Student: The target is tRNA-specific adenosine deaminase: MTEYSDEYWMQLAYEQAELAAQQGEIPVGAVLVSQNRVIGSGYNAPITLLDPTAHAEIQAIRAACSSLENYRLPEDTTLYVTLEPCTMCVGALVHARIKHVVFGTPEPKAGSLVSARQLLQQGYYNHRFTFQNGCLQEKCAQQLSHFFKQRREQKKQEKQQKTSLND

The starting minibinder is: DEDDVDLSDEEFDEVQKKMAEYYYQMEDVLNSPDRNSPEGKKRFAELEKEFNKYGDKYQAYARYYSGHYYQ

This is the structural model for those sequences.
């Protein structure tokens, strides 16, 4: 059986993030991989689901655990996520017993592996996982920047339309 | 509320690029055997200062245009 690259799996997470963008959600996507197969996927949907915990990672964990009928992930499971996990999601990944996390782009204020804080270096958890970044980093970064720029353009057009109608 | 983020689209791209460059160097220090030495801690803190400068600009832009739901 041919092993796929990290880029192959991150591309699938990227496609999940595109589904979030299509719903007007910030584009973050995740896939969980075990034994060379996707066992769960998810995308960011807190507005759509009216659930402030509905981050891509949480959605992927829930999908995998439901499908496997187990509250913990297989021992060899790797998460691919387009954005650095926040504090909530690092805690969830510890509870799910993740082995490895690959993320695409840093999150400067909420990123809890390196950017804002280094949670795994603090000794808080009974479970540890390894992590790496850089997998499709520019592509994942551009996905976010494209979303923000589209929102900026939409706001400019809405402001111009409102001004024109009030004339 | 929607008006004046003081970055063009091109300026935002540069901010994001610089932020990622400093992030990569921070991660290298964190993964090094020297990370807990005085030299490693000093290097990480210096990189973190630069990272946060660009991260603050990134966050302001992202938060304004995404609304209050970005992370």
């Amino acid at each position: 059986m041919t092993e796929y690259s990290d880029e192959y799996w991150m591309q699938l997470a990227y496609e999940q993030a595109e589904l979030a963008a299509q719903q007007g959600e910030i584009p973050v996507g995740a896939v969980l991989v075990s034994q060379n197969r996707v066992i769960g996927s998810g995308y960011n949907a807190p507005i759509t689901l009216l659930d402030p915990t509905a981050h891509a990672e949480i959605q992927a964990i829930r999908a995998a655990c439901s499908s496997l009928e187990n509250y913990r992930l297989p021992e060899d499971t790797t998460l691919y996520v387009t954005l650095e996990p926040c504090t909530m999601c690092v805690g969830a990944l510890v509870h799910a017993r993740i082995k490895h996390v690959v993320f695409g782009t840093p999150e400067p204020k909420a990123g809890s592996l390196v950017s804002a804080r280094q949670l795994l270096q603090q000794g808080y958890y009974n479970h540890r996982f390894t992590f790496q970044n850089g997998c499709l980093q520019e592509k994942c970064a551009q996905q976010l920047s494209h979303f923000f720029k589209q929102r900026r353009e939409q706001k400019k057009q809405e402001k111009q339309q409102k001004t024109s109608l009030n004339d | 509320d929607e008006d004046d983020v003081d970055l063009s689209d091109e300026e935002f791209d540069e901010v994001q690029k610089k932020m990622a460059e400093y992030y990569y160097q921070m991660e290298d220090v964190l993964n090094s055997p020297d990370r807990n030495s005085p030299e490693g801690k000093k290097r990480f803190a210096e990189l973190e200062k630069e990272f946060n400068k660009y991260g603050d600009k990134y966050q302001a832009y992202a938060r304004y245009y995404s609304g209050h739901y970005y992370q």

Where do they meet?

Tutor: Two binder helices cover the target's loops around Pro108 and Val114, its strand residues Phe103 and Asn133, and a helix bearing Phe148, Lys149 and Arg152. All structures and outcomes here are computed, not measured.

Student: What happens to binding in the first round, with Q59Y?

Tutor: It probably stays level. Glutamine and tyrosine both rest against target Lys109 from the binder's second helix, so the start remains our working design.

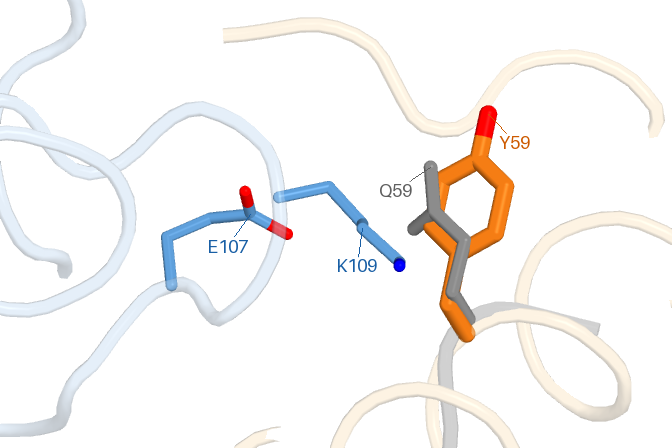
Q59Y beside target Glu107 and Lys109, with the old side chain gray, the new one orange and target residues blue. In every panel, a dashed line is a polar contact in that particular model; the text follows the consensus of the predictions, so the two can differ.

Student: True or false: E2D with Q71F would cost some binding.

Tutor: False; predicted binding holds. At the binder's ends, Asp2 grazes target Lys159, and Phe71 trades packing on target Glu107 for a faint touch of His55. Neither mutation is kept.

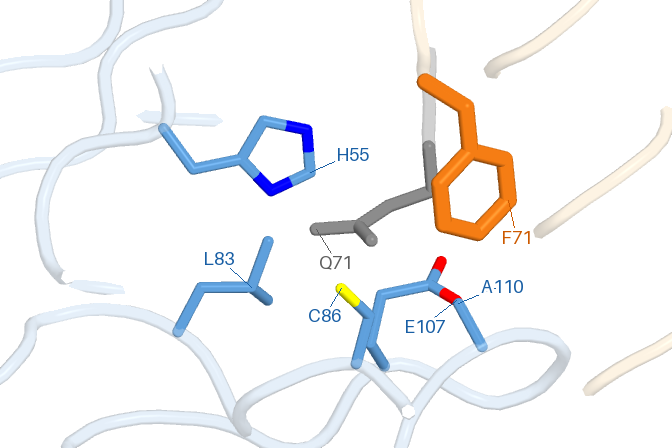
Q71F near target His55 and Glu107.

Student: How does E48Q compare with the working design?

Tutor: It probably outperforms it, and is kept. In the second helix, Glu48 has no lasting contact, whereas Gln48 hydrogen-bonds to the backbone of target Ser115. An amide can donate a hydrogen bond where a carboxylate cannot, which may explain the gain.

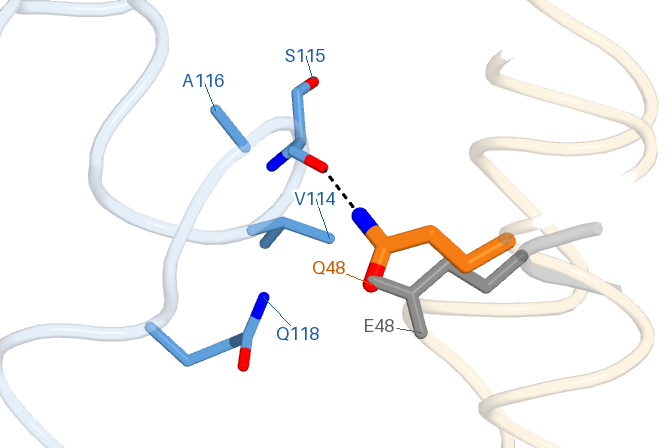
E48Q beside target Ser115 and Ala116.

Student: Does G55T with H68V bind more tightly?

Tutor: No, predicted binding is far weaker. Second-helix Gly55 only brushes target Pro108 and Lys109; threonine presses on Pro108, while Val68 meets target Ile47. Binder Tyr58 and Tyr70 lose contacts with target Phe148 and Ile26, respectively. Crowding at position 55 is plausible, but neither mutation is isolated.

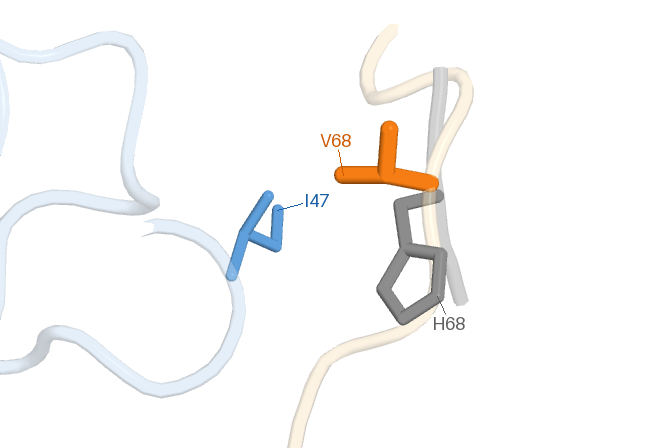
H68V beside target Ile47.

Student: Is L7M with H68N an improvement?

Tutor: No, it's predicted to be on par. Loop residue 7 bonds to target Arg152 through its backbone, which methionine preserves, and position 68 stays unengaged.

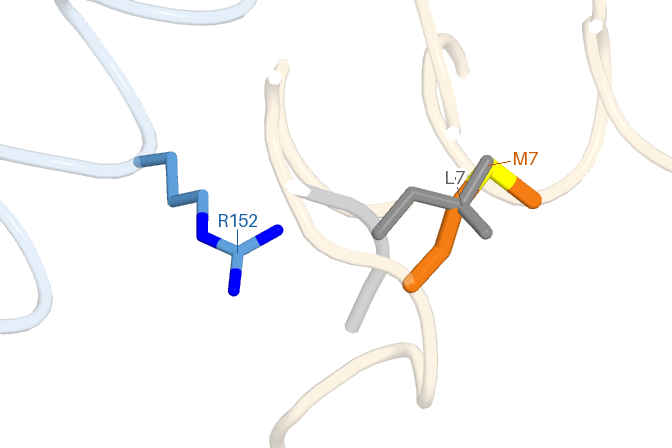
L7M beside target Arg152.

Student: What happens with F44R and Y65D?

Tutor: Binding probably deteriorates. The second helix loses Phe44's packing on target Gln118 and Tyr65's on target Arg151, Arg152 and Lys155. Arg44 finds no steady partner, and Asp65 scarcely reaches Lys155. A ring may suit those long side chains better than a short acid, though either mutation could be responsible.

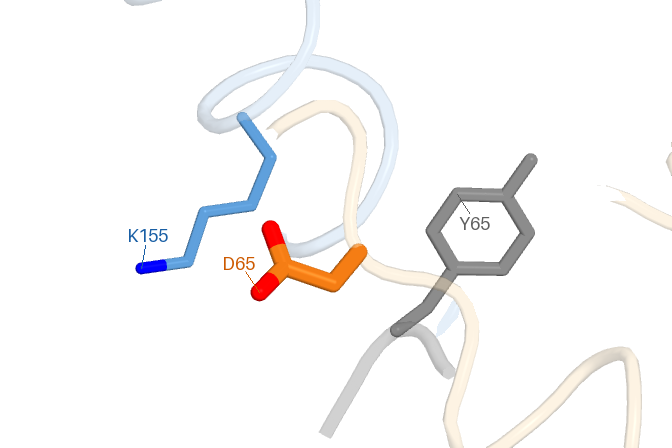
Y65D near target Lys155, with the old binder laid onto the new pose.

Student: True or false: F12L with Y23H would cost binding.

Tutor: False; it is predicted to gain, and both first-helix mutations are kept. His23 retains tyrosine's contacts with target Phe103, Pro106, Val114 and Asn133, adding hydrogen bonds to Glu84 and Ser115. Its smaller ring, with two nitrogens, may suit this partly polar pocket. Leu12 stays on target Ser145 but exchanges Phe148 for Lys149, so the credit cannot be divided.

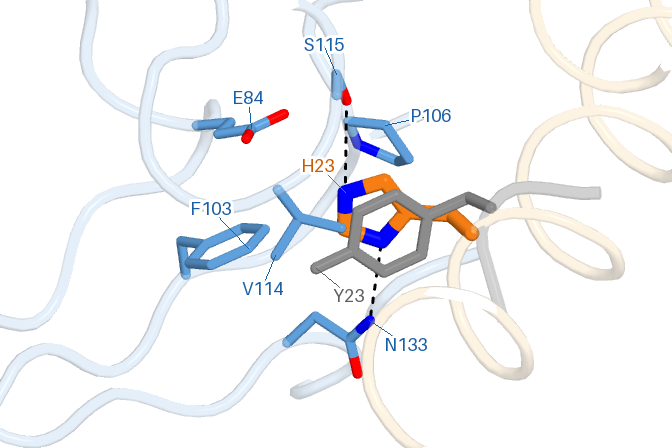
Y23H among target Glu84, Phe103, Ser115 and Asn133.

Student: Does E2K with H68Q bind more tightly?

Tutor: No, predicted binding is essentially unchanged. Position 2 stays free. Gln68, unlike histidine, bonds to target Gly24's backbone and touches Ile47, without evident benefit.

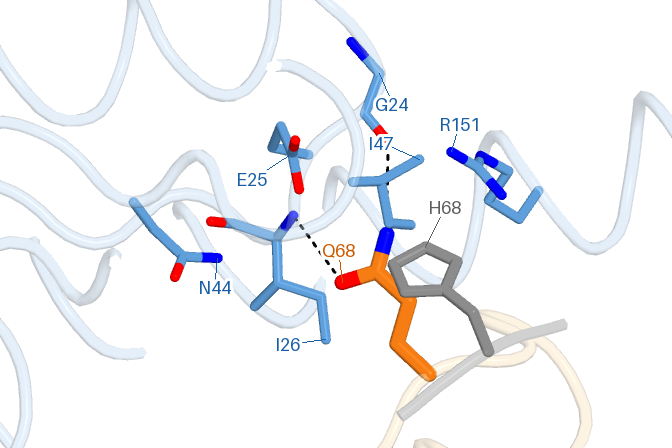
H68Q near target Gly24 and Ile47.

Student: Is E2F with R35S an improvement?

Tutor: No, it's probably on par. Phe2 finds no partner either, and Ser35 gives up only a glancing loop contact with target Gln121.

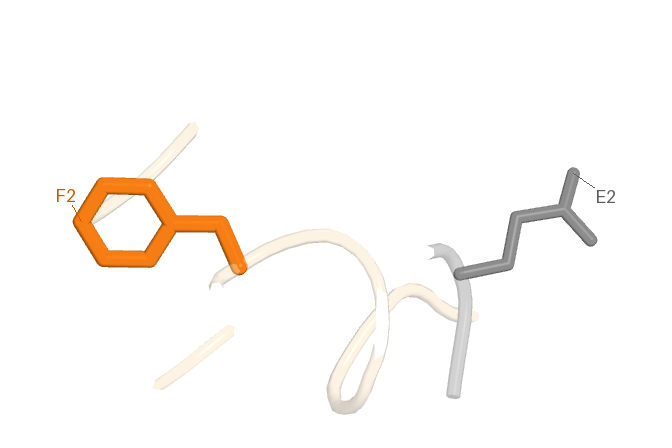
E2F, with the old binder laid onto the new pose and no target residue close enough to draw.

Student: What happens with Q59Y on this working design?

Tutor: Binding probably stays level again. Either side chain lies against target Lys109, and the ring adds no partner.

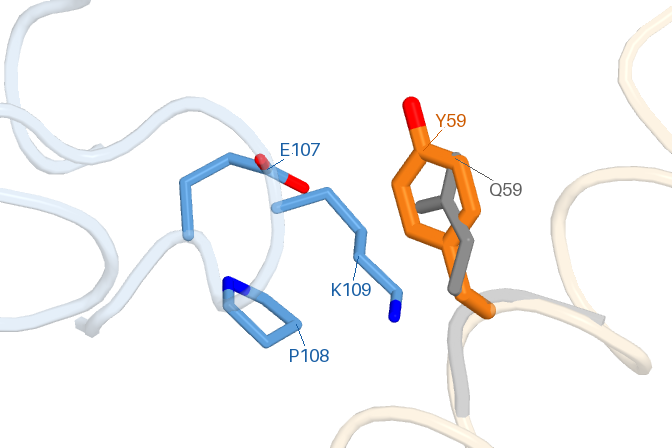
Q59Y near target Pro108 and Lys109.

Student: True or false: H23Y with Q48E would cost binding.

Tutor: True, predicted binding drops. Tyr23 still occupies the pocket but lacks histidine's hydrogen bonds, and Glu48 loses the bond to target Ser115's backbone. This supports the value of those polar contacts, without isolating His23.

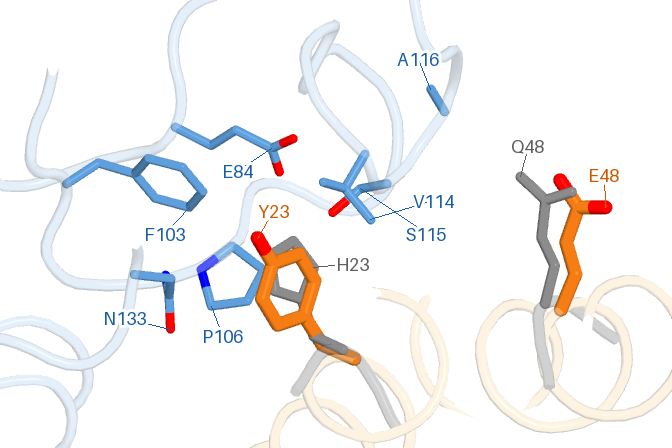
H23Y and Q48E near target Glu84, Ser115 and Asn133.

Student: How does Y70R compare?

Tutor: It probably matches the working design. This tail residue leaves target Ile26, Glu107 and Phe148 for Val28, His55 and a salt bridge with Glu57, apparently an even trade. Tyr70 stays.

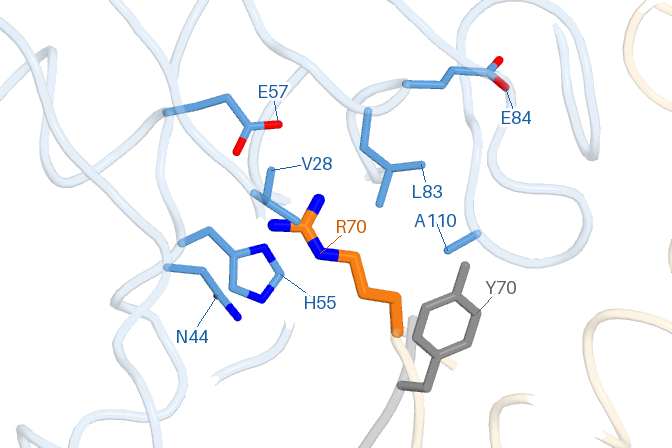
Y70R near target Val28, His55 and Glu57.

Student: Does Y24N with E27A bind more tightly?

Tutor: Yes, it is predicted to, and both are kept. In the first helix, Tyr24's packing on target Asn133, Gly134 and Gln137 gives way to Asn24's hydrogen bonds with Asn133 and Gln137. Ala27 keeps only target Val114, dropping glutamate's contacts from Phe131 to Asn133. Smaller side chains may fit better here, although binder His23 loses its bond to target Glu84. The gain belongs to the pair.

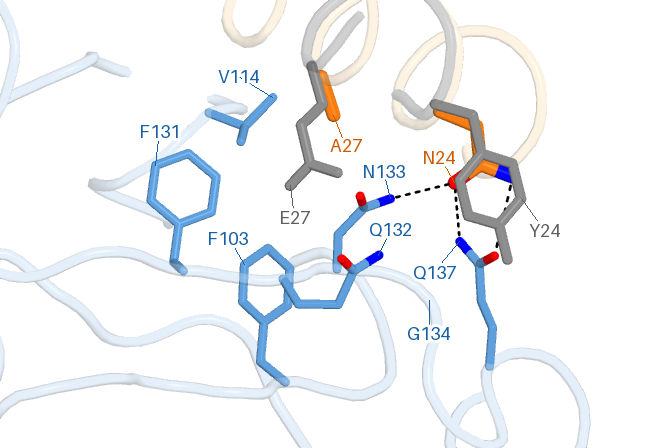
Y24N and E27A near target Val114, Asn133 and Gln137.

Student: Is L12D an improvement?

Tutor: No, it's a predicted step backward. Aspartate replaces leucine's packing with a hydrogen bond to target Ser145 and a salt bridge to Lys149. Binder Asp9 also gains a bridge to that lysine, but Asp13 loses its own, and Glu2 and Asp6 lose contacts. Perhaps clustered acids compete for one charge and cannot repay the lost packing.

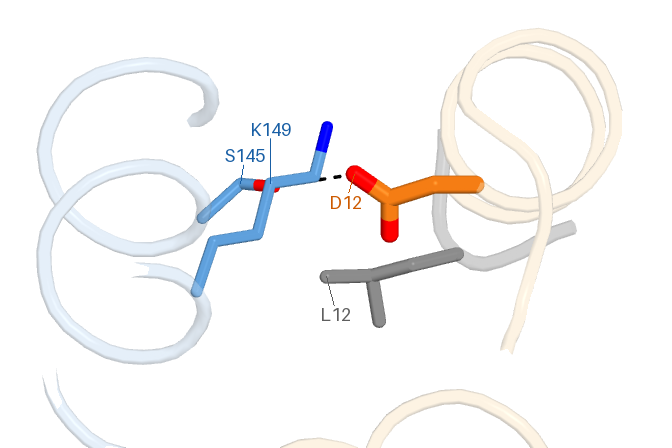
L12D beside target Ser145 and Lys149.

Student: What happens with D9P and A20I?

Tutor: Binding probably stays level. In the first helix, Pro9 touches target Lys149 as aspartate does, and Ile20 settles on target Pro106 and Gln137, which alanine hardly reaches. Losses elsewhere, including binder His23's packing on target Asn133, may offset that.

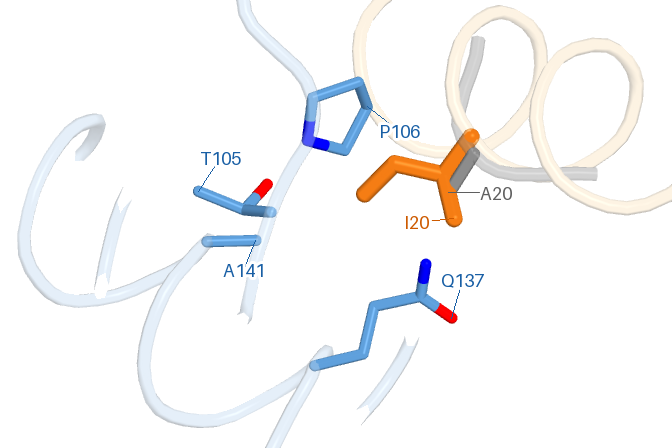
A20I near target Pro106 and Gln137.

Student: True or false: H68N with Y70R would cost binding.

Tutor: False; binding is expected to hold. Neither tail position has a steady contact in the current working design. Asn68 skims target Ile26, and Arg70 reaches target His55 and Glu57, among others. The contacts don't explain why nothing is gained.

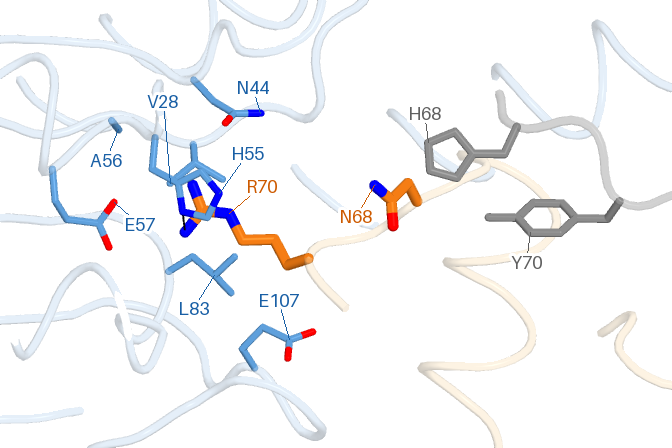
H68N and Y70R with target His55 and Glu57, the old binder laid onto the new pose.

Student: How does Q59Y with Y70R compare?

Tutor: It probably matches the working design. Tyr59 keeps the contact with target Lys109, while Arg70 now holds nothing steadily, suggesting that the tail has no settled position.

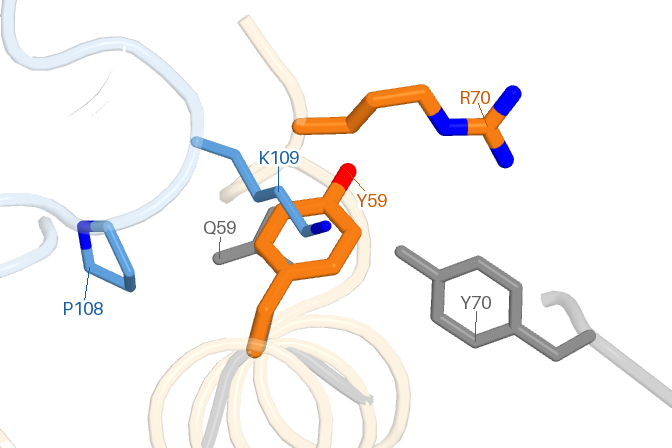
Q59Y and Y70R with target Pro108 and Lys109, the old binder laid onto the new pose.

Student: Does N24L with Y61R bind more tightly?

Tutor: No, predicted binding is weaker. Leu24 touches target Asn133 but cannot make asparagine's hydrogen bonds. In the second helix, Tyr61's packing on target Phe148 and Arg152 is replaced by a positive charge near that arginine. Either lost contacts or repulsion could account for the decline.

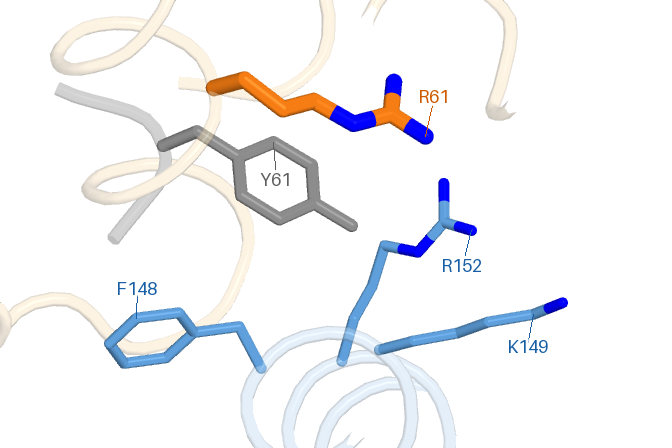
Y61R near target Phe148 and Arg152.

Student: Which design is best overall?

Tutor: The one carrying F12L, Y23H, Y24N, E27A and E48Q: DEDDVDLSDEELDEVQKKMAEYHNQMADVLNSPDRNSPEGKKRFAELQKEFNKYGDKYQAYARYYSGHYYQ

Its predicted binding is far better than the start's, and its interface is modelled with confidence.

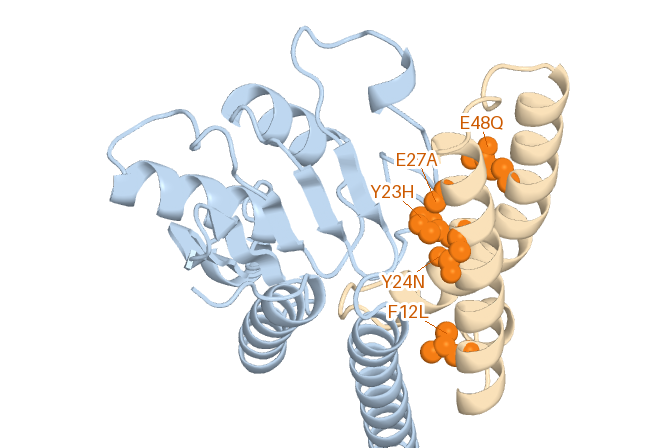
The final complex, with the target pale blue, the binder pale orange and side chains that differ from the start as orange spheres.

Student: So what does this target want from a binder?

Tutor: The predictions favor hydrogen-bonding side chains facing target Ser115, Asn133 and Gln137. Binder Gln48 is the clearest case; His23 is supported together with Leu12, and Asn24 together with a small Ala27. Along the target's basic helix, they favor packing from binder Leu12, Tyr61 and Tyr65, with Asp13 supplying a salt bridge. Binder Met19, Phe51 and Tyr58 cover target Pro108, though no round varies them.

They disfavor aspartate at binder position 12 and glutamate at 48. Paired mutations also suggest keeping Phe44 and Gly55, and avoiding leucine at 24, arginine at 61, aspartate at 65 and valine at 68. Extra contacts from the binder's tail bring no predicted gain.